# Which replacements suit a nanobody against bacteriophage lambda head decoration protein D?

The target is bacteriophage lambda head decoration protein D, from Pseudovibrio; the sequence shown may be one domain of it.

Target sequence: MSEKMRARDWSFLLSEASGNRSRESITMASGNSVVLAGTVIGEVTATEKFKPSPATGSDGSQVAKAILGQTVDTSGGDVDAVIVRRDAEVKKDLIVFDDSVNDDTKRAAKFEQLAASGVIVR

Starting nanobody, with residues numbered sequentially along the chain: QVQLQESGGGLVQAGGSLRLSCAASGRISDVFAFGWFRQAPGTEREFVAAIFRISGKTYYADSVKGRFTISIDKAKNTVYLQMNSLKPEDTAVYYCAAGPFLPDEDGYDYWGQGTQVTVSS

This is the structural model for those sequences.
Amino acid sequence: MSEKMRARDWSFLLSEASGNRSRESITMASGNSVVLAGTVIGEVTATEKFKPSPATGSDGSQVAKAILGQTVDTSGGDVDAVIVRRDAEVKKDLIVFDDSVNDDTKRAAKFEQLAASGVIVR
Amino acid sequence: QVQLQESGGGLVQAGGSLRLSCAASGRISDVFAFGWFRQAPGTEREFVAAIFRISGKTYYADSVKGRFTISIDKAKNTVYLQMNSLKPEDTAVYYCAAGPFLPDEDGYDYWGQGTQVTVSS
């Protein structure tokens, strides 16, 4: 009976730097199914592609770097996407986490990682 | 790559105080949390305290709450553990750790060499 709530594209964004400096075009890695707008994402260092940021890992994506702006479906291959990468404020209630980020302490760690990019969760 | 060096350990009488320091160098931008762990001979390493580098939010093991305070000097990239009201049970080698994730101890990527704290009765 319950359905997954889906936020509108960019609805999490409270503020950003002028001139679209906060946004960036990147590649979302294939094989990560549908990734919803507002998802906390990290970069796989070897490939420079992004995926939902897991709670732990060693490929680099375990460090949250950005938030996905628009819902994308990666099941058919890599997908170009636009992200919030820096100097922005975002709505806490609209942020989406990888399933492995499943308690408040793990989520706080993601907020800390995002703050390093200047992406502040409010 | 991050390097961690602990200092400030030593011998102290029960009820005394000691301040440990952990100097961090290298790619500090890759570090989001610092932690202190301790290990007495014949025991498993146990969590003591942690601090997030940017927000300053802190976490403590129940056994040290109210007695120990973790803090960070961002300008020096140095983490401190102020240990008050020390007990013989606090005797251990204290390790500084750093990484992207707390409280999962698998999330600490970098470890110091340790500093001995001995609390005499």

Every structure and every outcome described here is computed, not measured in a laboratory.

## F52Y

If we introduce F52Y in CDR2 of the starting design, the first running best, should we expect the binder to improve?

Result: No, expect a decline. The predicted binding is plainly worse, and F52 stays.

In the starting design, the binder's F52 rests against A108, A109 and E112 of the target. The model does not settle on a position for Y52, so its new contacts cannot be read. Tyrosine is nearly the same size as phenylalanine but carries a polar hydroxyl, which may be unwelcome beside the two alanines.

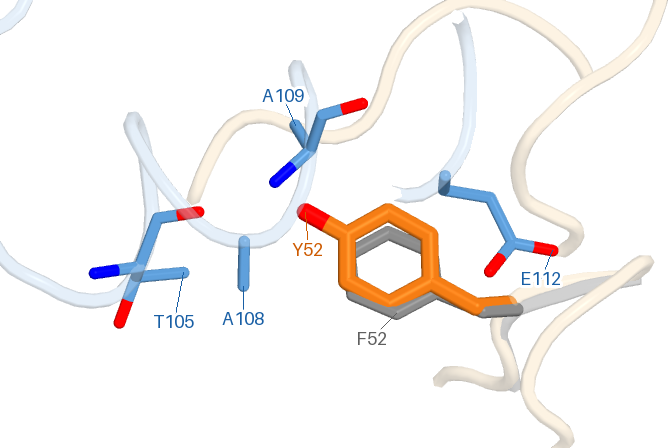
F52Y in close-up, old side chain gray and new one orange, with target residues T105, A108, A109 and E112 in blue. Each close-up shows one of several predicted models, with close polar atoms joined by dashes; the text counts only contacts that most of the models share.

## I54S + F101I

What happens to binding when I54S in CDR2 and F101I in CDR3 are made together on the running best?

Result: It likely goes down. The predicted loss is plain, and neither replacement is kept.

The binder's I54 lies against E112, A115 and A116 of the target, and its backbone also hydrogen-bonds to E112. F101 covers K106 and A109. Neither new side chain is placed reliably. Serine is smaller and more polar than isoleucine, so lost nonpolar cover near the alanines is a likely part of the problem, but the round cannot divide the blame between the two positions.

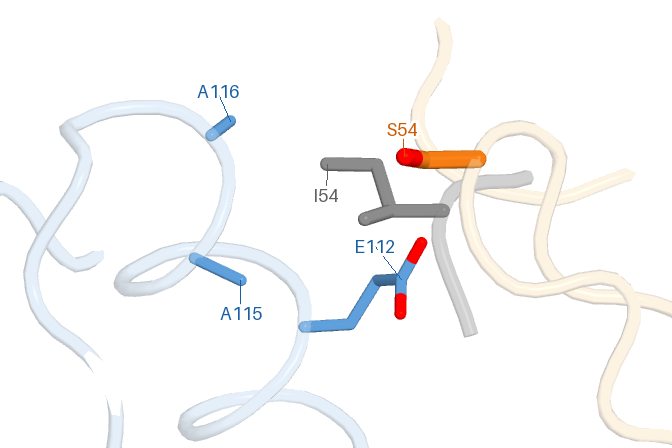
I54S in close-up, with target residues E112, A115 and A116.

## S55F + F101R

Assess whether a variant with S55F in CDR2 and F101R in CDR3 is likely to gain or lose affinity for the target.

Result: Likely neither; the predicted affinity holds about level. With no gain to carry forward, the running best is unchanged.

In the running best, S55 hydrogen-bonds to the target's E112 through both its backbone and its side chain. F55 keeps the backbone bond and adds contact with F111, E112 and A115. At the other position, F101 gives up its contact with K106 and A109, and R101 only grazes T56, G57, Q62 and Q113. A gain at 55 may be offset by a loss at 101, though the pair does not prove it.

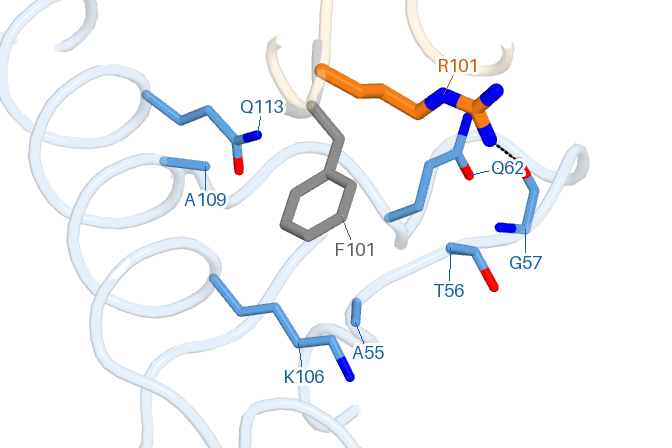
F101R in close-up, with target residues A55, T56, G57, Q62, K106, A109 and Q113.

## F52R

Does the F52R substitution, again in CDR2, tend to improve or spoil binding to the target?

Result: It tends to spoil it. The predicted decline is plain, and F52 remains in the running best.

F52 touches A108, A109 and E112 of the target. R52 has no dependable modelled position. Its positive charge might have been expected to suit the negative E112, yet the prediction still falls. As with F52Y, the likely cost is a more polar side chain where a nonpolar one sat against the alanines.

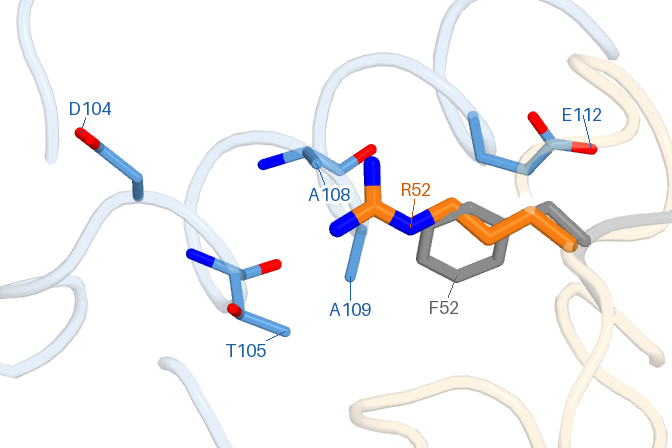
F52R in close-up, with target residues D104, T105, A108, A109 and E112.

## P103I

If we introduce P103I in CDR3, should we expect the binder to improve?

Result: No, expect no meaningful change. The predicted binding is about the same, so P103 stays.

P103 sits against T105 of the target, and I103 does the same. One nonpolar side chain takes over from another and the recorded contact is unchanged, which fits the level outcome.

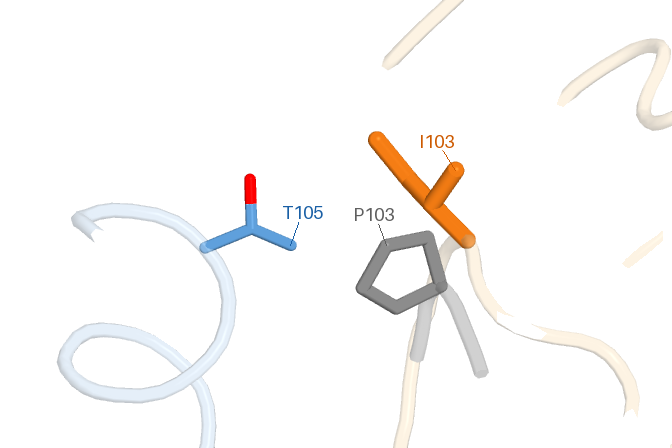
P103I in close-up, with target residue T105.

## S55N + Y59V

What happens to binding in the variant that joins S55N and Y59V, both in CDR2?

Result: It likely goes down. The predicted decline is plain, and both original residues stay.

S55 holds E112 of the target with a backbone and a side-chain hydrogen bond, while Y59 lightly meets T105 and A108. The model leaves both N55 and V59 without a trustworthy placement. Valine is smaller than tyrosine and offers less reach, but the contacts do not show which replacement does the harm.

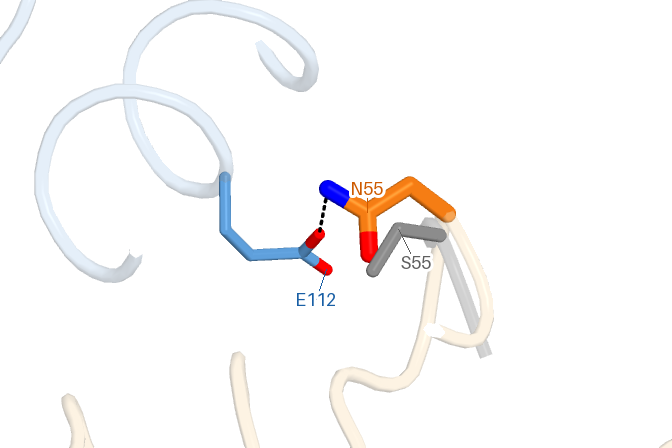
S55N in close-up, with target residue E112.

## F32D + S55N

Assess whether the variant with F32D in CDR1 and S55N in CDR2 is likely to gain or lose affinity for the target.

Result: Likely to lose affinity. The predicted drop is plain, and the running best does not change.

The binder's F32 covers V63, E112, Q113 and A116 of the target. D32 is small and negatively charged, and neither it nor N55 has a clear modelled position. A negative charge near E112 is probably unfavorable, as is the loss of an aromatic ring. Still, S55N is present too, so the decline cannot be pinned on F32D alone.

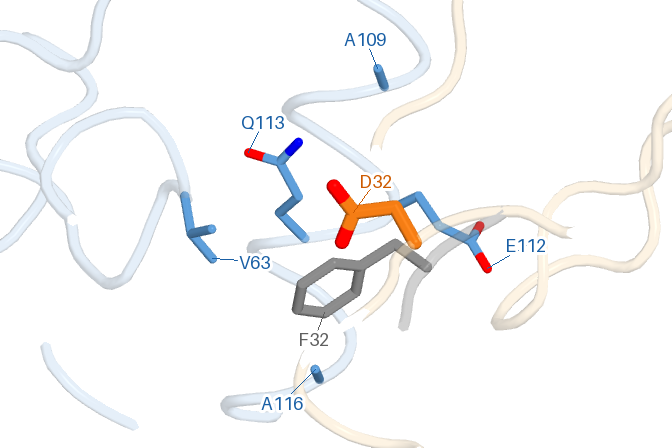
F32D in close-up, with target residues V63, A109, E112, Q113 and A116.

## I54V + F101M

Does pairing I54V in CDR2 with F101M in CDR3 tend to improve or spoil binding to the target?

Result: It tends to spoil it. The predicted loss is plain, and I54 and F101 are retained.

I54 fills space beside E112, A115 and A116, and F101 lies on K106 and A109. Both newcomers are nonpolar, but their positions are uncertain in the model. Valine is slightly smaller than isoleucine and methionine lacks an aromatic ring, so some cover may be lost. The round does not say at which position it matters.

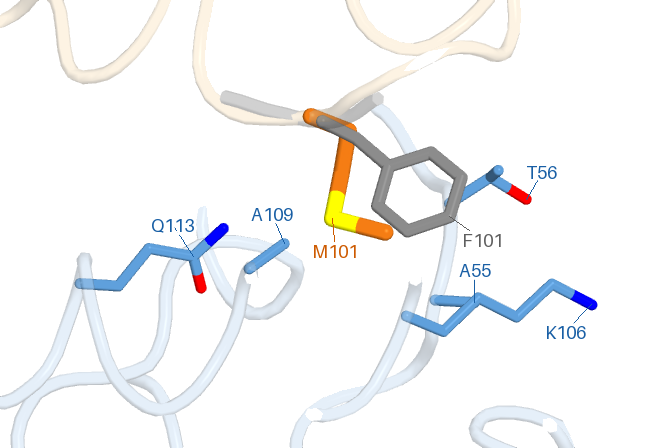
F101M in close-up, with target residues A55, T56, K106, A109 and Q113.

## S55Y

If we introduce S55Y in CDR2, should we expect the binder to improve?

Result: Yes, improvement expected. The predicted gain is plain, and Y55 joins the running best.

S55 bonds to the target's E112 through backbone and side chain. Y55 keeps the backbone bond, gives up the side-chain one, and spreads over F111, E112 and A115. Elsewhere, F101 moves its contact from A109 to Q62. The larger aromatic side chain probably earns its place by covering more of the target. F55 reaches the same three residues in its own round, but there it arrives with F101R.

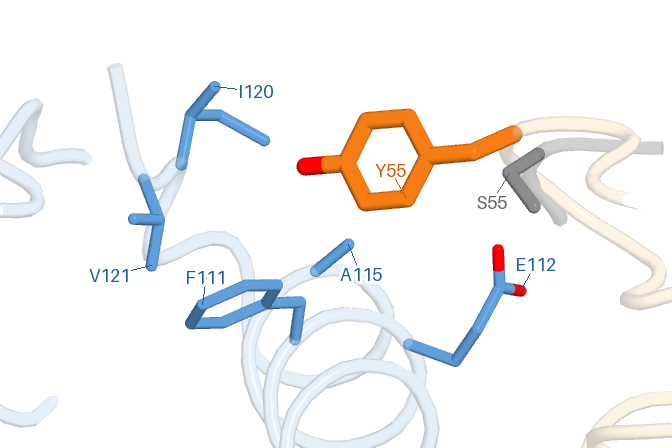
S55Y in close-up, with target residues F111, E112, A115, I120 and V121.

## Y55S + F101I

What happens to binding when the new running best takes Y55S in CDR2 and F101I in CDR3?

Result: It likely goes down. The predicted binding is plainly worse, and Y55 and F101 stay.

S55 recovers its side-chain hydrogen bond to the target's E112 and keeps the backbone one, but the contact with F111 and A115 disappears. I101 makes only faint contact with A55, T56 and A109, where F101 had rested on Q62. Losing tyrosine's broad cover likely contributes, in line with the gain from S55Y, though F101I may add its own cost.

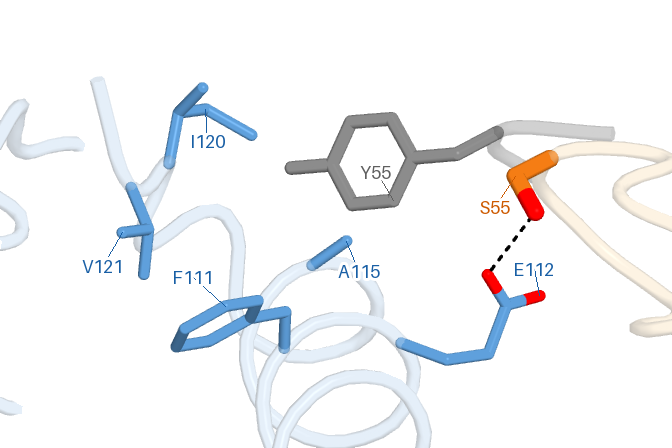
Y55S in close-up, with target residues F111, E112, A115, I120 and V121.

## Y59R

Assess whether the Y59R variant, changed in CDR2, is likely to gain or lose affinity for the target.

Result: Likely to lose affinity. The predicted decline is plain, and Y59 is kept.

Y59 lies against T105 of the target, and so does R59. The recorded contacts therefore do not explain the loss. What the round does show is that touching the same residue is not enough to make arginine an equal substitute here.

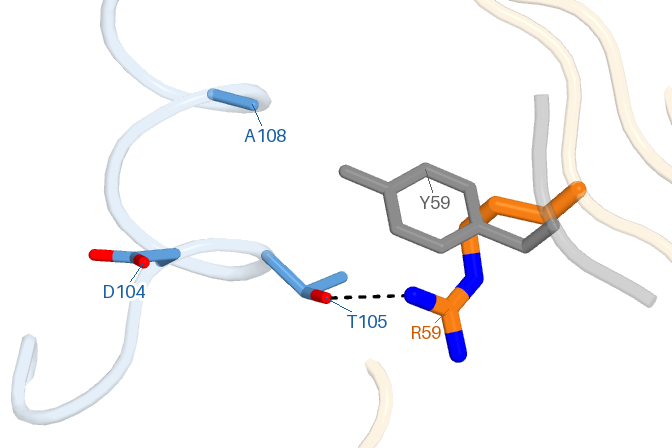
Y59R in close-up, with target residues D104, T105 and A108.

## F52E

Does the F52E substitution in CDR2 tend to improve or spoil binding to the target?

Result: It tends to spoil it, and badly. The predicted loss is large, and F52 remains.

F52 meets A108, A109 and E112 of the target, whereas E52 has no reliable modelled position. Glutamate swaps a nonpolar ring for a negative charge near the target's own negative E112, and repulsion between them is a plausible reason for so large a fall.

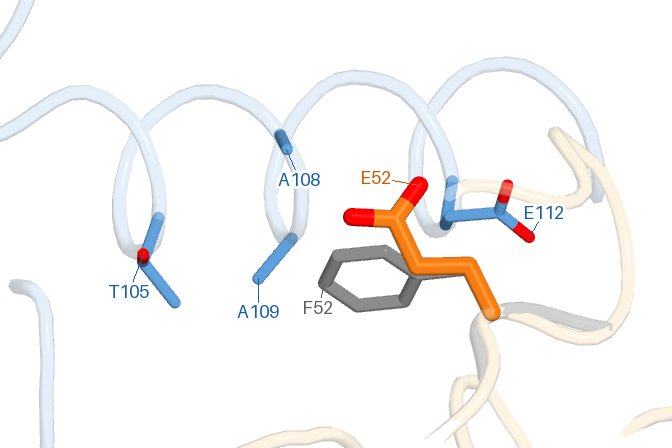
F52E in close-up, with target residues T105, A108, A109 and E112.

## P100H + D106E

If we introduce P100H and D106E together in CDR3, should we expect the binder to improve?

Result: Yes, improvement expected. The predicted gain is plain, and both replacements enter the running best.

P100 hydrogen-bonds to Q113 of the target through its backbone, and H100 preserves that bond. D106 has no steady contact with the target, while E106 comes only lightly near T56. F101 meanwhile loses its contact with Q62. These small shifts do not explain the gain, and nothing here separates the effect of H100 from that of E106.

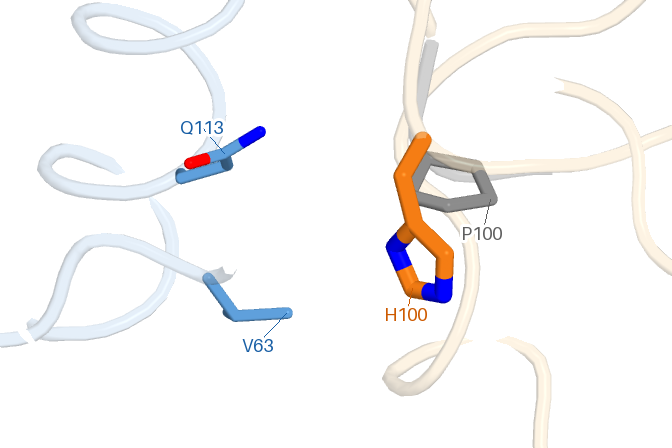
P100H in close-up, with target residues V63 and Q113.

## F52L + P103L

What happens to binding in the variant that combines F52L in CDR2 with P103L in CDR3?

Result: It likely goes up, and by a wide margin. The predicted gain is large, and both leucines are carried forward.

L52 keeps the contact with the target's A108 and E112 but gives up A109. L103 settles firmly against T105, which P103 only brushed in this running best. Nearby, H100 gains contact with T56 and a side-chain hydrogen bond to it, and F101 reaches T105. Leucine is nonpolar at both positions, which probably suits these surfaces, but the two replacements are never tested apart.

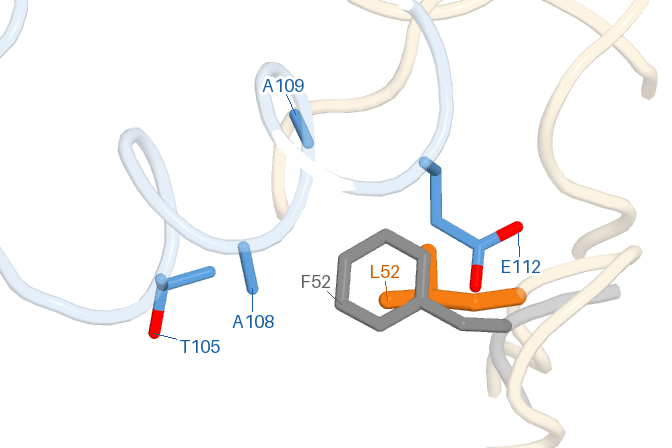
F52L in close-up, with target residues T105, A108, A109 and E112.

## Y55K + Y59F

Assess whether the variant with Y55K and Y59F, both in CDR2, is likely to gain or lose affinity for the target.

Result: Likely to lose affinity, and heavily. The predicted drop is large, so both tyrosines stay.

Y55 covers F111, E112 and A115 of the target and bonds to E112 through its backbone. K55 keeps that bond and its contact with E112, but no longer covers F111 or A115. F59 has a weaker hold on T105 than Y59. Lysine's charge does not make up for the lost aromatic cover, it seems, though Y59F may share the cost.

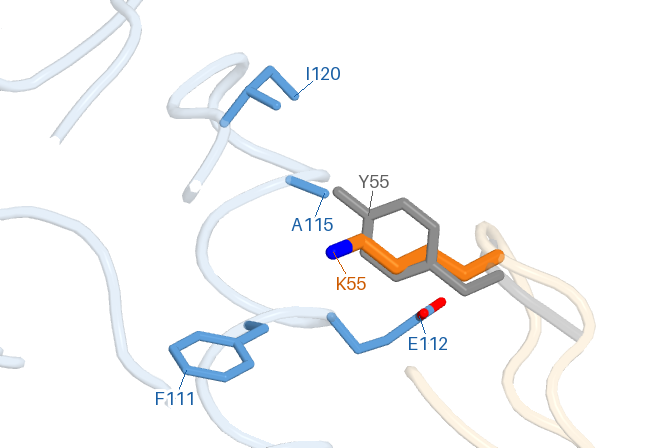
Y55K in close-up, with target residues F111, E112, A115 and I120.

## The overall best design

The overall best is the variant reached with F52L + P103L, which also carries S55Y, P100H and D106E. Its predicted binding is far better than that of the starting design.

Final nanobody sequence: QVQLQESGGGLVQAGGSLRLSCAASGRISDVFAFGWFRQAPGTEREFVAAILRIYGKTYYADSVKGRFTISIDKAKNTVYLQMNSLKPEDTAVYYCAAGHFLLDEEGYDYWGQGTQVTVSS

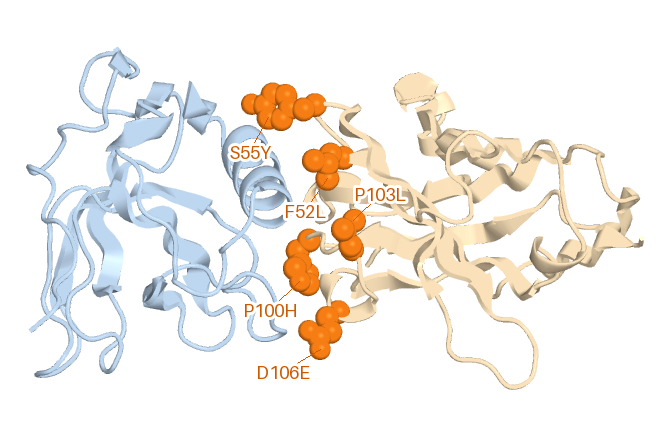
The whole final complex, with the target pale blue, the binder pale orange, and the side chains that differ from the start as orange spheres.

## What does this target want from a binder?

The predictions favor a mostly nonpolar and aromatic surface laid along the target's helical stretch from T105 to A116, with hydrogen bonds at its edges.

Position 52 needs a nonpolar side chain against A108 and E112. Tyrosine, arginine and glutamate all lose there, glutamate most heavily; leucine belongs to a large gain, though P103L comes with it. Position 55 favors tyrosine, whose benefit is shown on its own and which covers F111, E112 and A115. Serine's extra hydrogen bond to E112 does not match it, and asparagine and lysine appear only in losing pairs.

Position 59 is best left as tyrosine, near T105: arginine loses alone, and valine and phenylalanine lose in company. Keeping F32, I54 and F101 is also the cautious choice. Replacements there never bring a gain, but each is tried only alongside another, so their separate costs remain open. R53, never varied, contributes a backbone hydrogen bond to E112.

In CDR3, position 103 accepts nonpolar side chains against T105. Isoleucine alone changes little, and leucine shares its gain with F52L. H100 and E106 are worth keeping as a pair; in the final model both hydrogen-bond to T56, H100 by its side chain and E106 by its backbone.

What to avoid, above all, is negative charge near E112 and polar or charged replacements at position 52.